Student: An arginine juts from a helix of this target, right beside a patch of leucines. The target is an anti-sigma factor antagonist from Actinomycetota, possibly just one domain of it, and the binder is a nanobody, numbered sequentially along its chain.

Target sequence: MTGPTNDDSVTVDLDGDVIVVHGDIDMAGGPVLEAAMLQQEEQDPDGDRPLVIDLGDVSFIDSSGLRSLLGAGRRARARGSEVVLRRVGSEVARLLDITGTTSQFVIESHRG

Starting nanobody: EVQLVESGGGLVQAGGSLRLSCVASGIDLGDSIIAWYRQPPGNERDWVATIFETFIVYADSVKGRFTVSRDNAKNTLYLQMNSLEPEDTATYYCWDFFDDIWGQGTLVTVSS

Folding the sequences together gives this model.
């Protein structure tokens, strides 16, 4: 993992089993997220728990980022599990809606 | 090279029906997120519907009147448009989300 060099860098932290993404999930960030998702999936091969991704610090996902998330969704369903997206902002929610991909994930509602 | 070619546009009376086709080459439509958009004269492109695998989502303005289907053997996406209204007049495009490729469009004119 290279250190941050500019404002467009994405980082991924783990909070327990939760993948916490900081920055935009684009061509540079998509592979970082993909690696983190694969690592968590390897630790739960039977799909005993959902793969949880916190997007609270993510304002933008491009096509490569969405492809990574959709891949994780397909893999989760193959294991009898699911991908849960936490703290989805309005722009990301709109992207999922217009691409018809919202149902591929469990969108965790925030407390009203 | 990825190409999308729309066809089936034309002049139709209000209340009528029309079926548009989007023929793809260079990709397998079953593996992509493909959308229909439309551009009314003098306006921006508006989202109409999206298909990903077996999942289909429609814009509220067309729900119940438009139906998307796909013929994988012909690598072709269809937009069946029923109960057409003059407000449906637009150039209709198909869009491949992963490759960010648009077709050339096909004009639909709905007259009263």
């Amino acid at each position: 993992m290279t250190g941050p060099t500019n404002d467009d860098s994405v980082t991924v932290d783990l909070d327990g089993d939760v993948i916490v993404v900081h920055g935009d999930i684009d061509m540079a960030g998509g592979p970082v997220l993909e690696a983190a998702m694969l690592q968590q999936e390897e630790q739960d091969p039977d799909g005993d728990r959902p793969l949880v991704i916190d997007l609270g610090d993510v304002s933008f996902i491009d096509s490569s980022g969405l492809r990574s998330l959709l891949g994780a969704g397909r893999r989760a369903r193959a294991r009898g599990s699911e991908v849960v997206l936490r703290r989805v902002g309005s722009e990301v929610a709109r992207l999922l809606d217009i691409t018809g991909t919202t149902s591929q994930f469990v969108i965790e509602s925030h407390r009203g | 090279e990825v190409q999308l070619v729309e066809s089936g546009g034309g002049l139709v009376q209000a209340g009528g029906s029309l079926r548009l086709s989007c023929v793809a080459s260079g990709i397998d439509l079953g593996d992509s997120i493909i959308a229909w958009y439309r551009q009314p004269p003098g306006n921006e492109r508006d989202w109409v519907a999206t298909i990903f695998e077996t999942f289909i989502v429609y814009a509220d303005s067309v729900k119940g009147r438009f139906t998307v289907s796909r013929d994988n053997a012909k690598n072709t996406l269809y937009l069946q448009m029923n109960s057409l209204e003059p407000e449906d007049t637009a150039t209709y495009y198909c869009w491949d989300f992963f490759d960010d490729i648009w077709g050339q469009g096909t004009l639909v004119t709905v007259s009263s």

How do they meet?

Tutor: Every structure and binding outcome here comes from computation, not measurement. That arginine, the target's Arg74, forms a salt bridge with the binder's Glu53 in CDR2. Nearby, the binder's Phe52 rests on Leu70, and Ile33 in CDR1 lies against Leu66, Leu70 and Thr99. From CDR3, Phe97 covers the target's Ser63, Leu66, Leu95 and Thr99, while Phe98 leans on Arg67. Each round mutates the template, meaning the best design so far.

Student: What is the expected binding outcome of E53R+F98I?

Tutor: Probably diminished binding, so the template stays. The variant has no dependable modelled pose. Arg53 would set a positive charge against the target's Arg74, where glutamate supplied a negative one, and Ile98 offers Arg67 no flat ring. Repulsion is a plausible cause, though either mutation could contribute.

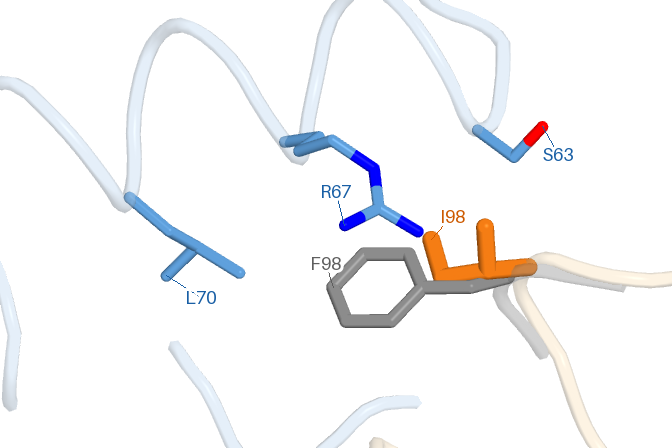
F98I laid onto the earlier pose near Ser63, Arg67 and Leu70, with the old side chain gray, the new one orange and target residues blue. Here and below, any dashes link polar atoms that lie close in one sampled model; the text follows the consensus of the predictions, so the two can differ.

Student: Which way does I33V+V57N shift predicted affinity?

Tutor: Upward, and this becomes the template. The shorter Val33 trades the target's Leu66, Leu70 and Thr99 for Thr101. In CDR2, Val57 only grazed the target's Gly100, whereas Asn57 hydrogen-bonds to that residue's backbone and to Ser103. The binder's Phe55 also settles against Arg77 and Gln104. An amide seems well suited to this polar edge, but the mutations share the credit.

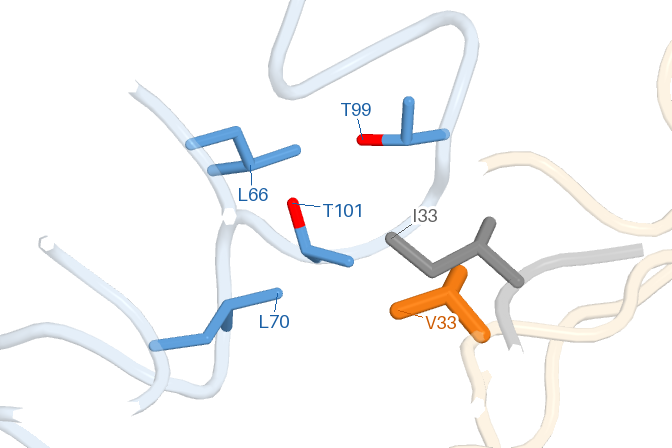
I33V with the target's Leu66, Leu70, Thr99 and Thr101.

Student: Suppose I'm considering ordering F55G+F98L. Should it bind better or worse than the template?

Tutor: Far worse, by prediction, and no clear pose emerges. Glycine removes the side chain that lay against the target's Arg77 and Gln104, and may loosen CDR2. Leucine replaces the ring that by now touches both Arg67 and Leu70. Two supports change together, so neither can be singled out.

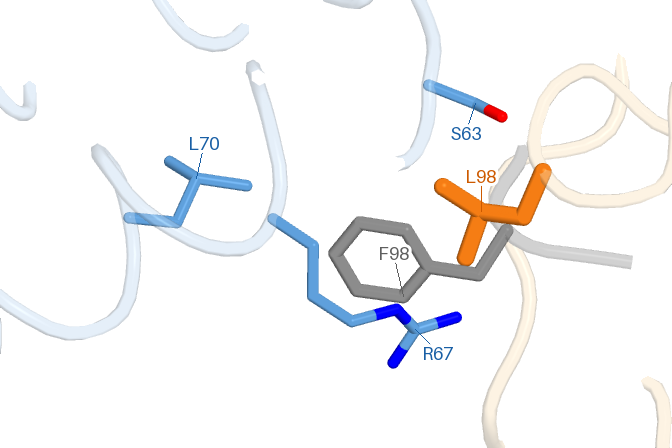
F98L with the target's Ser63, Arg67 and Leu70.

Student: Is F55W+F98W likely to hurt the interaction?

Tutor: Yes, it likely does, and the template is kept. Tryptophans would remain aromatic where the phenylalanines met the target's Arg77, Gln104, Arg67 and Leu70, but the variant cannot be placed reliably. One or both of the larger rings may be hard to accommodate.

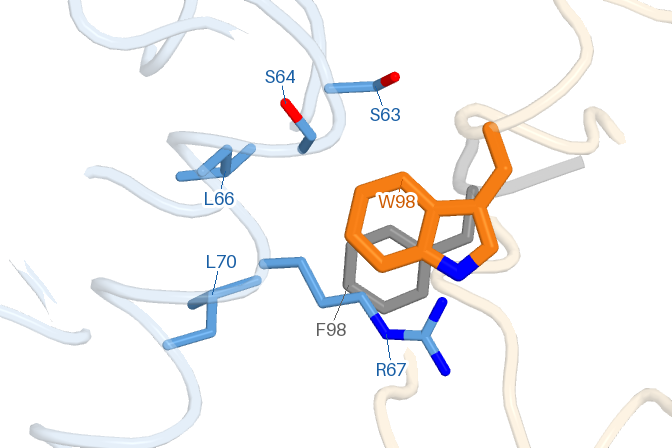
F98W with the target's Ser63, Ser64, Leu66, Arg67 and Leu70.

Student: What should I expect from V33K+F55H?

Tutor: Probably greatly diminished binding, with no convincing pose. Lysine puts a long, charged chain where a compact valine touched the target's Thr101, and histidine makes the contact with Arg77 and Gln104 more polar. Added positive charge may be unwelcome on this arginine-rich face. Both are dropped.

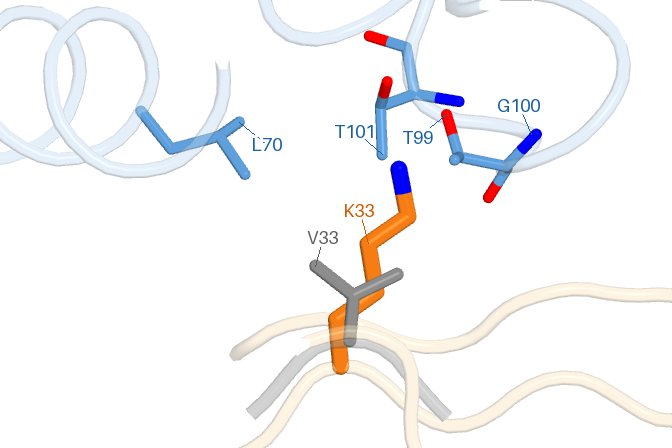
V33K laid onto the earlier pose near the target's Leu70, Thr99, Gly100 and Thr101.

Student: Predict the direction in which I56T moves affinity.

Tutor: Neither direction; affinity is likely about the same, so Ile56 stays. This CDR2 position makes no consistent target contact as isoleucine or threonine, which may explain the tolerance. The binder's Asn57 loses its bond to the Gly100 backbone and Phe98 leaves Leu70, apparently at little cost.

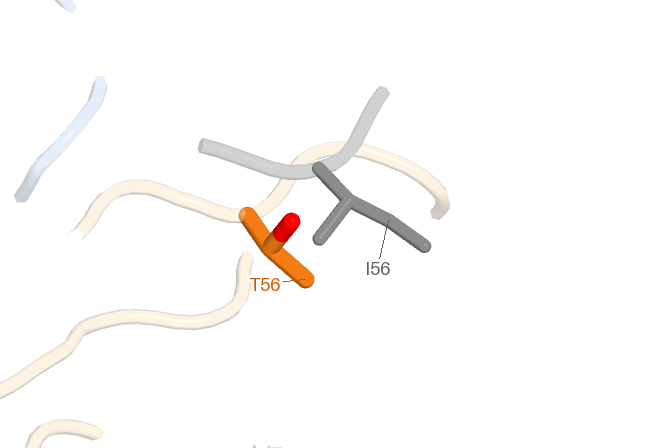
I56T, with no target residue close enough to be drawn.

Student: Would F52R+F98D be a better or worse order than the template?

Tutor: Worse; predicted binding drops, and the pose is uncertain. Phe52 sat against the target's Leu70 and Gln104, and arginine there would bring positive charge close to Arg74. Asp98 might in principle pair with Arg67, but it gives up the nonpolar surface that met Leu70. Either could be responsible.

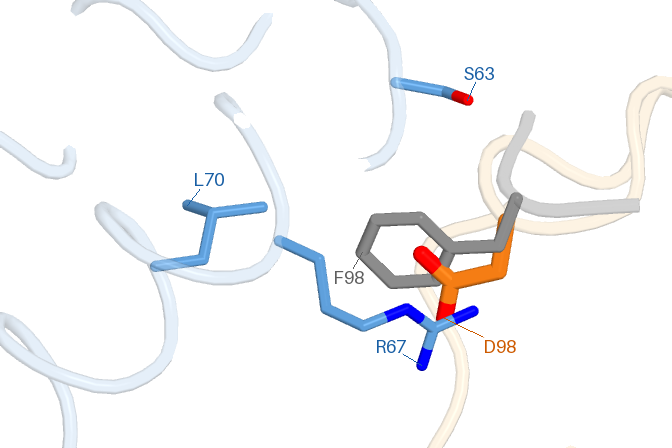
F98D laid onto the earlier pose near the target's Ser63, Arg67 and Leu70.

Student: Does E53P+F55T stand to harm the interaction?

Tutor: Yes, it likely hurts badly, leaving no trustworthy pose. In the template, Glu53 bridges to both Arg74 and Arg77 of the target. Proline removes that charge and constrains the loop's backbone, while threonine offers Arg77 and Gln104 much less surface than Phe55. Together they probably undo CDR2's hold on the helix.

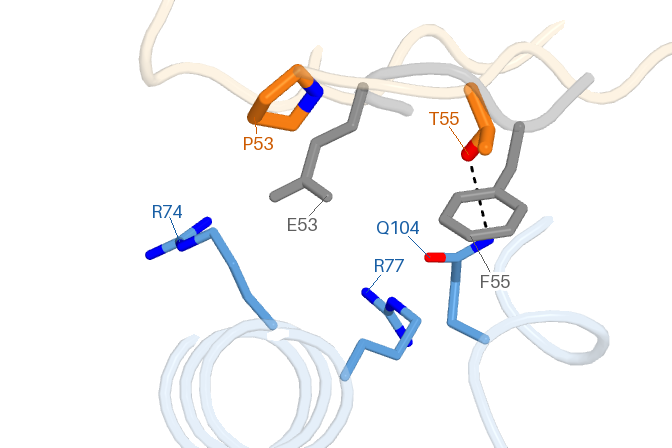
E53P+F55T with the target's Arg74, Arg77 and Gln104.

Student: What is the expected outcome of F97A?

Tutor: Probably improved binding, making this the template. Phe97 lay against the target's Ser63, Leu66, Leu95 and Thr99, whereas alanine just brushes Ser63 and Thr99. Meanwhile, the binder's Glu53 gains packing against Arg74. This mutation comes alone, so the benefit is its own. Perhaps the ring kept the rest of the interface from settling: a side chain can touch a lot and still fit poorly.

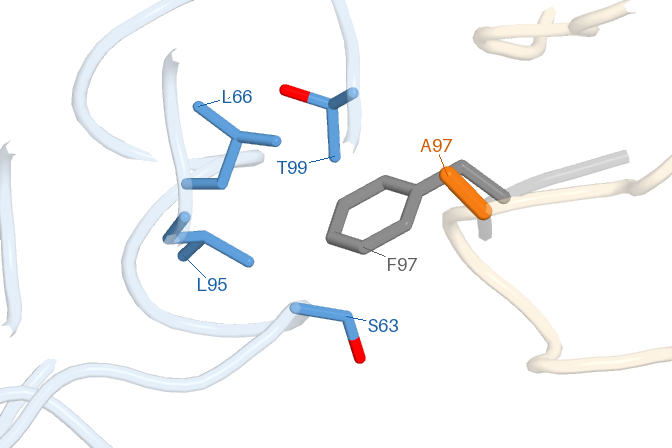
F97A with the target's Ser63, Leu66, Leu95 and Thr99.

Student: Where does V33Y+W95I send affinity?

Tutor: Downward; it likely drops steeply, and the template stands. The pose shifts. Tyr33 leaves the target's Thr101 for Ser63, Leu66, Leu70 and Thr99, and hydrogen-bonds to the Arg67 backbone. In CDR3, Trp95 covered the target's Ile98 and Thr99, but Ile95 keeps only Ile98. The binder's Phe52 and Glu53 move toward Arg67, and Thr50 loses its packing on Gly100. The new contacts seem to come at the price of a better overall seating.

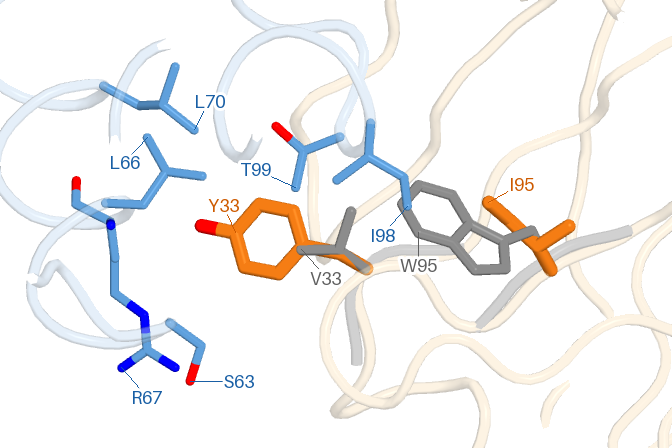
V33Y+W95I, with the old binder laid onto the new pose, near the target's Ser63, Leu66, Arg67, Leu70, Ile98 and Thr99.

Student: If I ordered N57L+F98L, would it bind better or worse?

Tutor: Much worse, according to the prediction, which finds no settled pose. Leucine's side chain cannot make Asn57's hydrogen bonds to the target's Gly100 and Ser103. The other mutation replaces Phe98, which touched Arg67 and Leu70 and bonded through its backbone to Ser63. Losing the polar anchor is a reasonable suspect, though it isn't isolated.

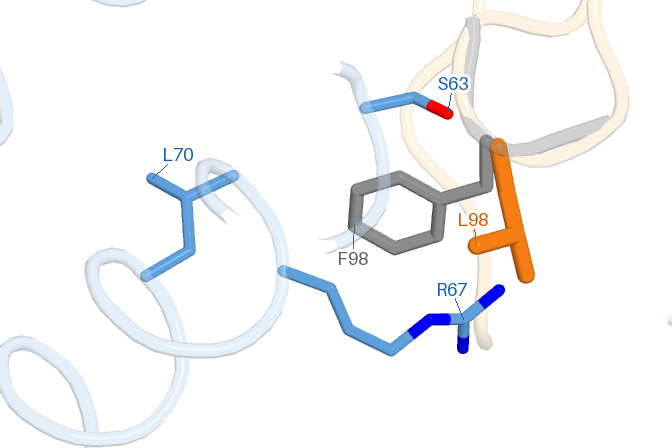
F98L laid onto the earlier pose near the target's Ser63, Arg67 and Leu70.

Student: Is T50S+F55Y likely to weaken the interaction?

Tutor: Yes, it probably does, so neither is kept. In CDR2, Ser50 preserves threonine's hydrogen bond to the target's Thr99 backbone and its contact with Gly100, but no longer packs against Thr99. Tyr55 still meets Arg77 and Gln104 and adds a hydrogen bond to Arg77. The missing methyl may matter, but these contacts don't fully explain the decline.

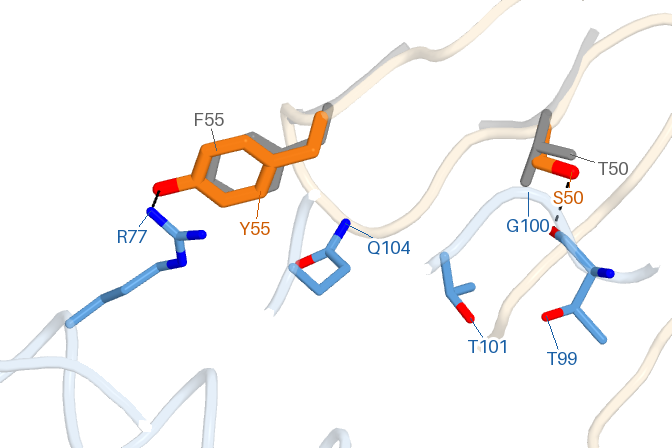
T50S+F55Y with the target's Arg77, Thr99, Gly100, Thr101 and Gln104.

Student: What binding outcome is expected for E53D+F55I?

Tutor: Probably improved binding, and both carry forward. Asp53 keeps the salt bridge to the target's Arg77, gives up the one to Arg74, and packs against both. The binder's Asp31 now pairs with Arg74 instead. Ile55 retains Arg77 and Gln104 and also reaches Ser103. The backbones of Ile55 and Phe52 both hydrogen-bond to Gln104, and Phe52 gains contact with Arg74. The two smaller side chains may jointly let CDR2 sit closer.

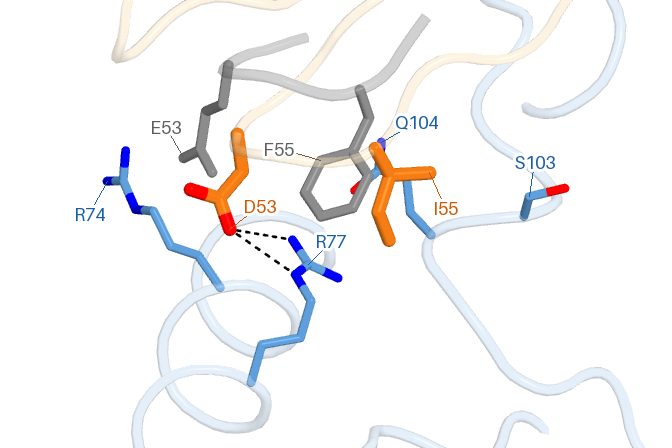
E53D+F55I with the target's Arg74, Arg77, Ser103 and Gln104.

Student: In which direction does F52E+F98L shift affinity?

Tutor: Upward; it likely rises, giving a new template. Glu52 still touches the target's Leu70 and Gln104, as phenylalanine did, and hydrogen-bonds to Gln104, but it also forms salt bridges with Arg74 and Arg77. Leu98 trades Leu70 for Leu66, keeps Arg67 and bonds through its backbone to Ser63. The binder's Asp99 gains a salt bridge with Arg67, and Asn57 a bond to Gln104, while Asp31's bridge and Ile55's backbone bond disappear. F98L appeared in two poorer variants earlier, which shows why a pair's result cannot be assigned to one member.

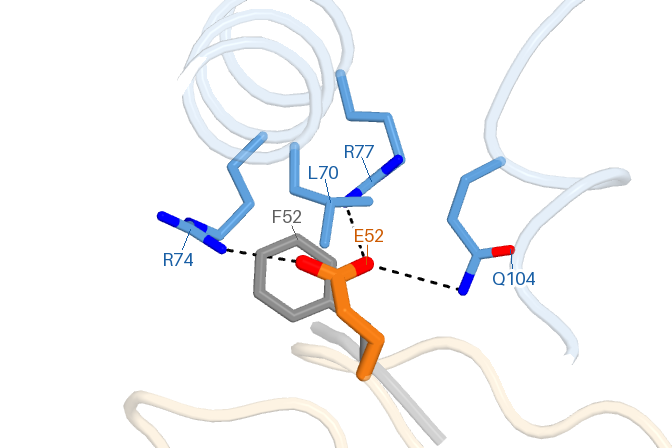
F52E with the target's Leu70, Arg74, Arg77 and Gln104.

Student: I'm weighing an order for E52F. Better or worse than the template?

Tutor: Far worse; predicted binding falls sharply. The binder adopts a different pose, with Phe52 against the target's Ser63, Leu66 and Thr99, and that position's links to Arg74, Arg77 and Gln104 are gone. This lone reversion shows how much the template depends on Glu52, presumably because its charge fixes CDR2 at the arginine pair. Glutamate stays.

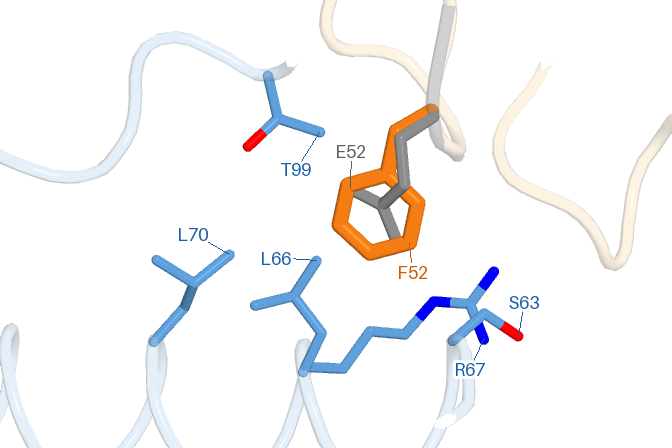
E52F, with the old binder laid onto the new pose, near the target's Ser63, Leu66, Arg67, Leu70 and Thr99.

Student: Could I56T+L98F hurt the interaction?

Tutor: Yes, it likely hurts, and the template is unchanged. Position 56 again has no lasting target contact. Phe98 keeps leucine's contacts with the target's Ser63, Leu66 and Arg67 and adds Leu70, yet the binder's Asp99 loses its bridge to Arg67, and Glu52 its packing against Gln104. Since I56T alone was about neutral in an earlier template, the ring is the likelier cause.

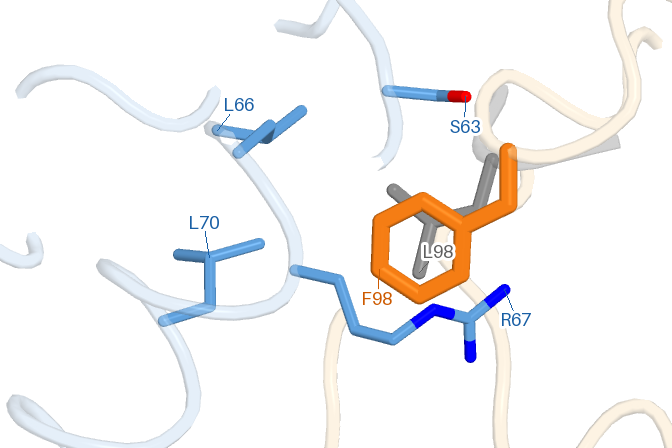
L98F with the target's Ser63, Leu66, Arg67 and Leu70.

Student: And the expected outcome of A97F+L98F?

Tutor: Probably much diminished binding, so neither is adopted. Where Ala97 touched only the target's Thr99, Phe97 also covers Ser63, Leu66 and Leu95. Phe98 lies against Ser63 and Arg67 but lacks leucine's backbone bond and its contact with Leu66. The binder's Asp99 again loses Arg67. Adjacent rings may crowd CDR3, consistent with the earlier gain from F97A.

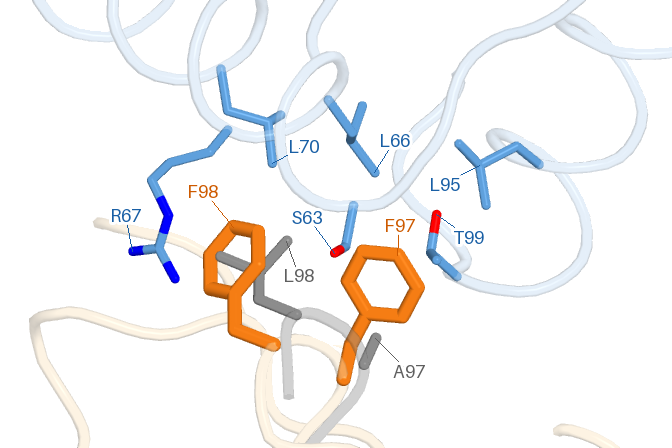
A97F+L98F with the target's Ser63, Leu66, Arg67, Leu70, Leu95 and Thr99.

Student: Which design is best overall?

Tutor: The one carrying I33V+F52E+E53D+F55I+V57N+F97A+F98L. It is predicted to bind far better than the start, with a confidently modelled interface.

Its sequence: EVQLVESGGGLVQAGGSLRLSCVASGIDLGDSVIAWYRQPPGNERDWVATIEDTIINYADSVKGRFTVSRDNAKNTLYLQMNSLEPEDTATYYCWDALDDIWGQGTLVTVSS

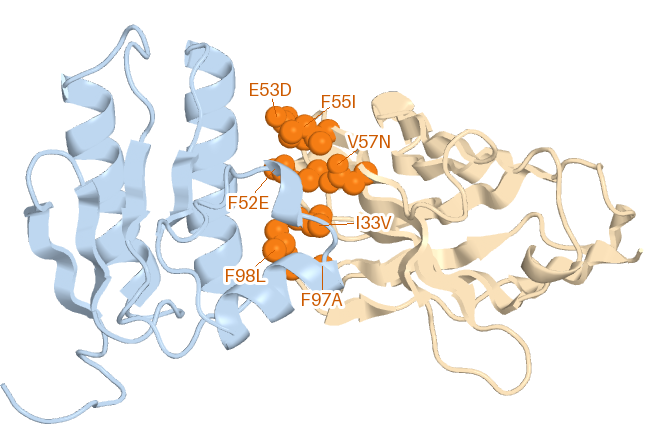
The whole final complex, with the target pale blue, the binder pale orange and side chains that differ from the start as orange spheres.

Student: So what does this target want from a binder?

Tutor: The predictions favor acidic side chains facing its arginines: Glu52 at Arg74 and Arg77, Asp53 at Arg77, and Asp99 at Arg67. They favor compact nonpolar residues alongside, with Val33 on the target's Thr101, Ile55 on Arg77 and Gln104, Ala97 on Thr99, and Leu98 on Leu66 and Arg67.

Around the target's Gly100, they favor hydrogen-bonding partners: Asn57 for that backbone, Ser103 and Gln104, and Thr50 for the Thr99 backbone. The binder's Trp95 covers the target's Ile98 and Thr99, supported by the framework's Tyr37 and Trp47, neither of which is varied here. Position 56 looks comparatively tolerant.

The predictions argue most directly against phenylalanine at binder positions 52 and 97 in this setting. Paired mutations suggest also avoiding added positive charge, large residues at 33, a ring at 98 once Glu52 is present, and the loss of Asn57 or Trp95. Matched charge and a snug fit are favored over sheer bulk.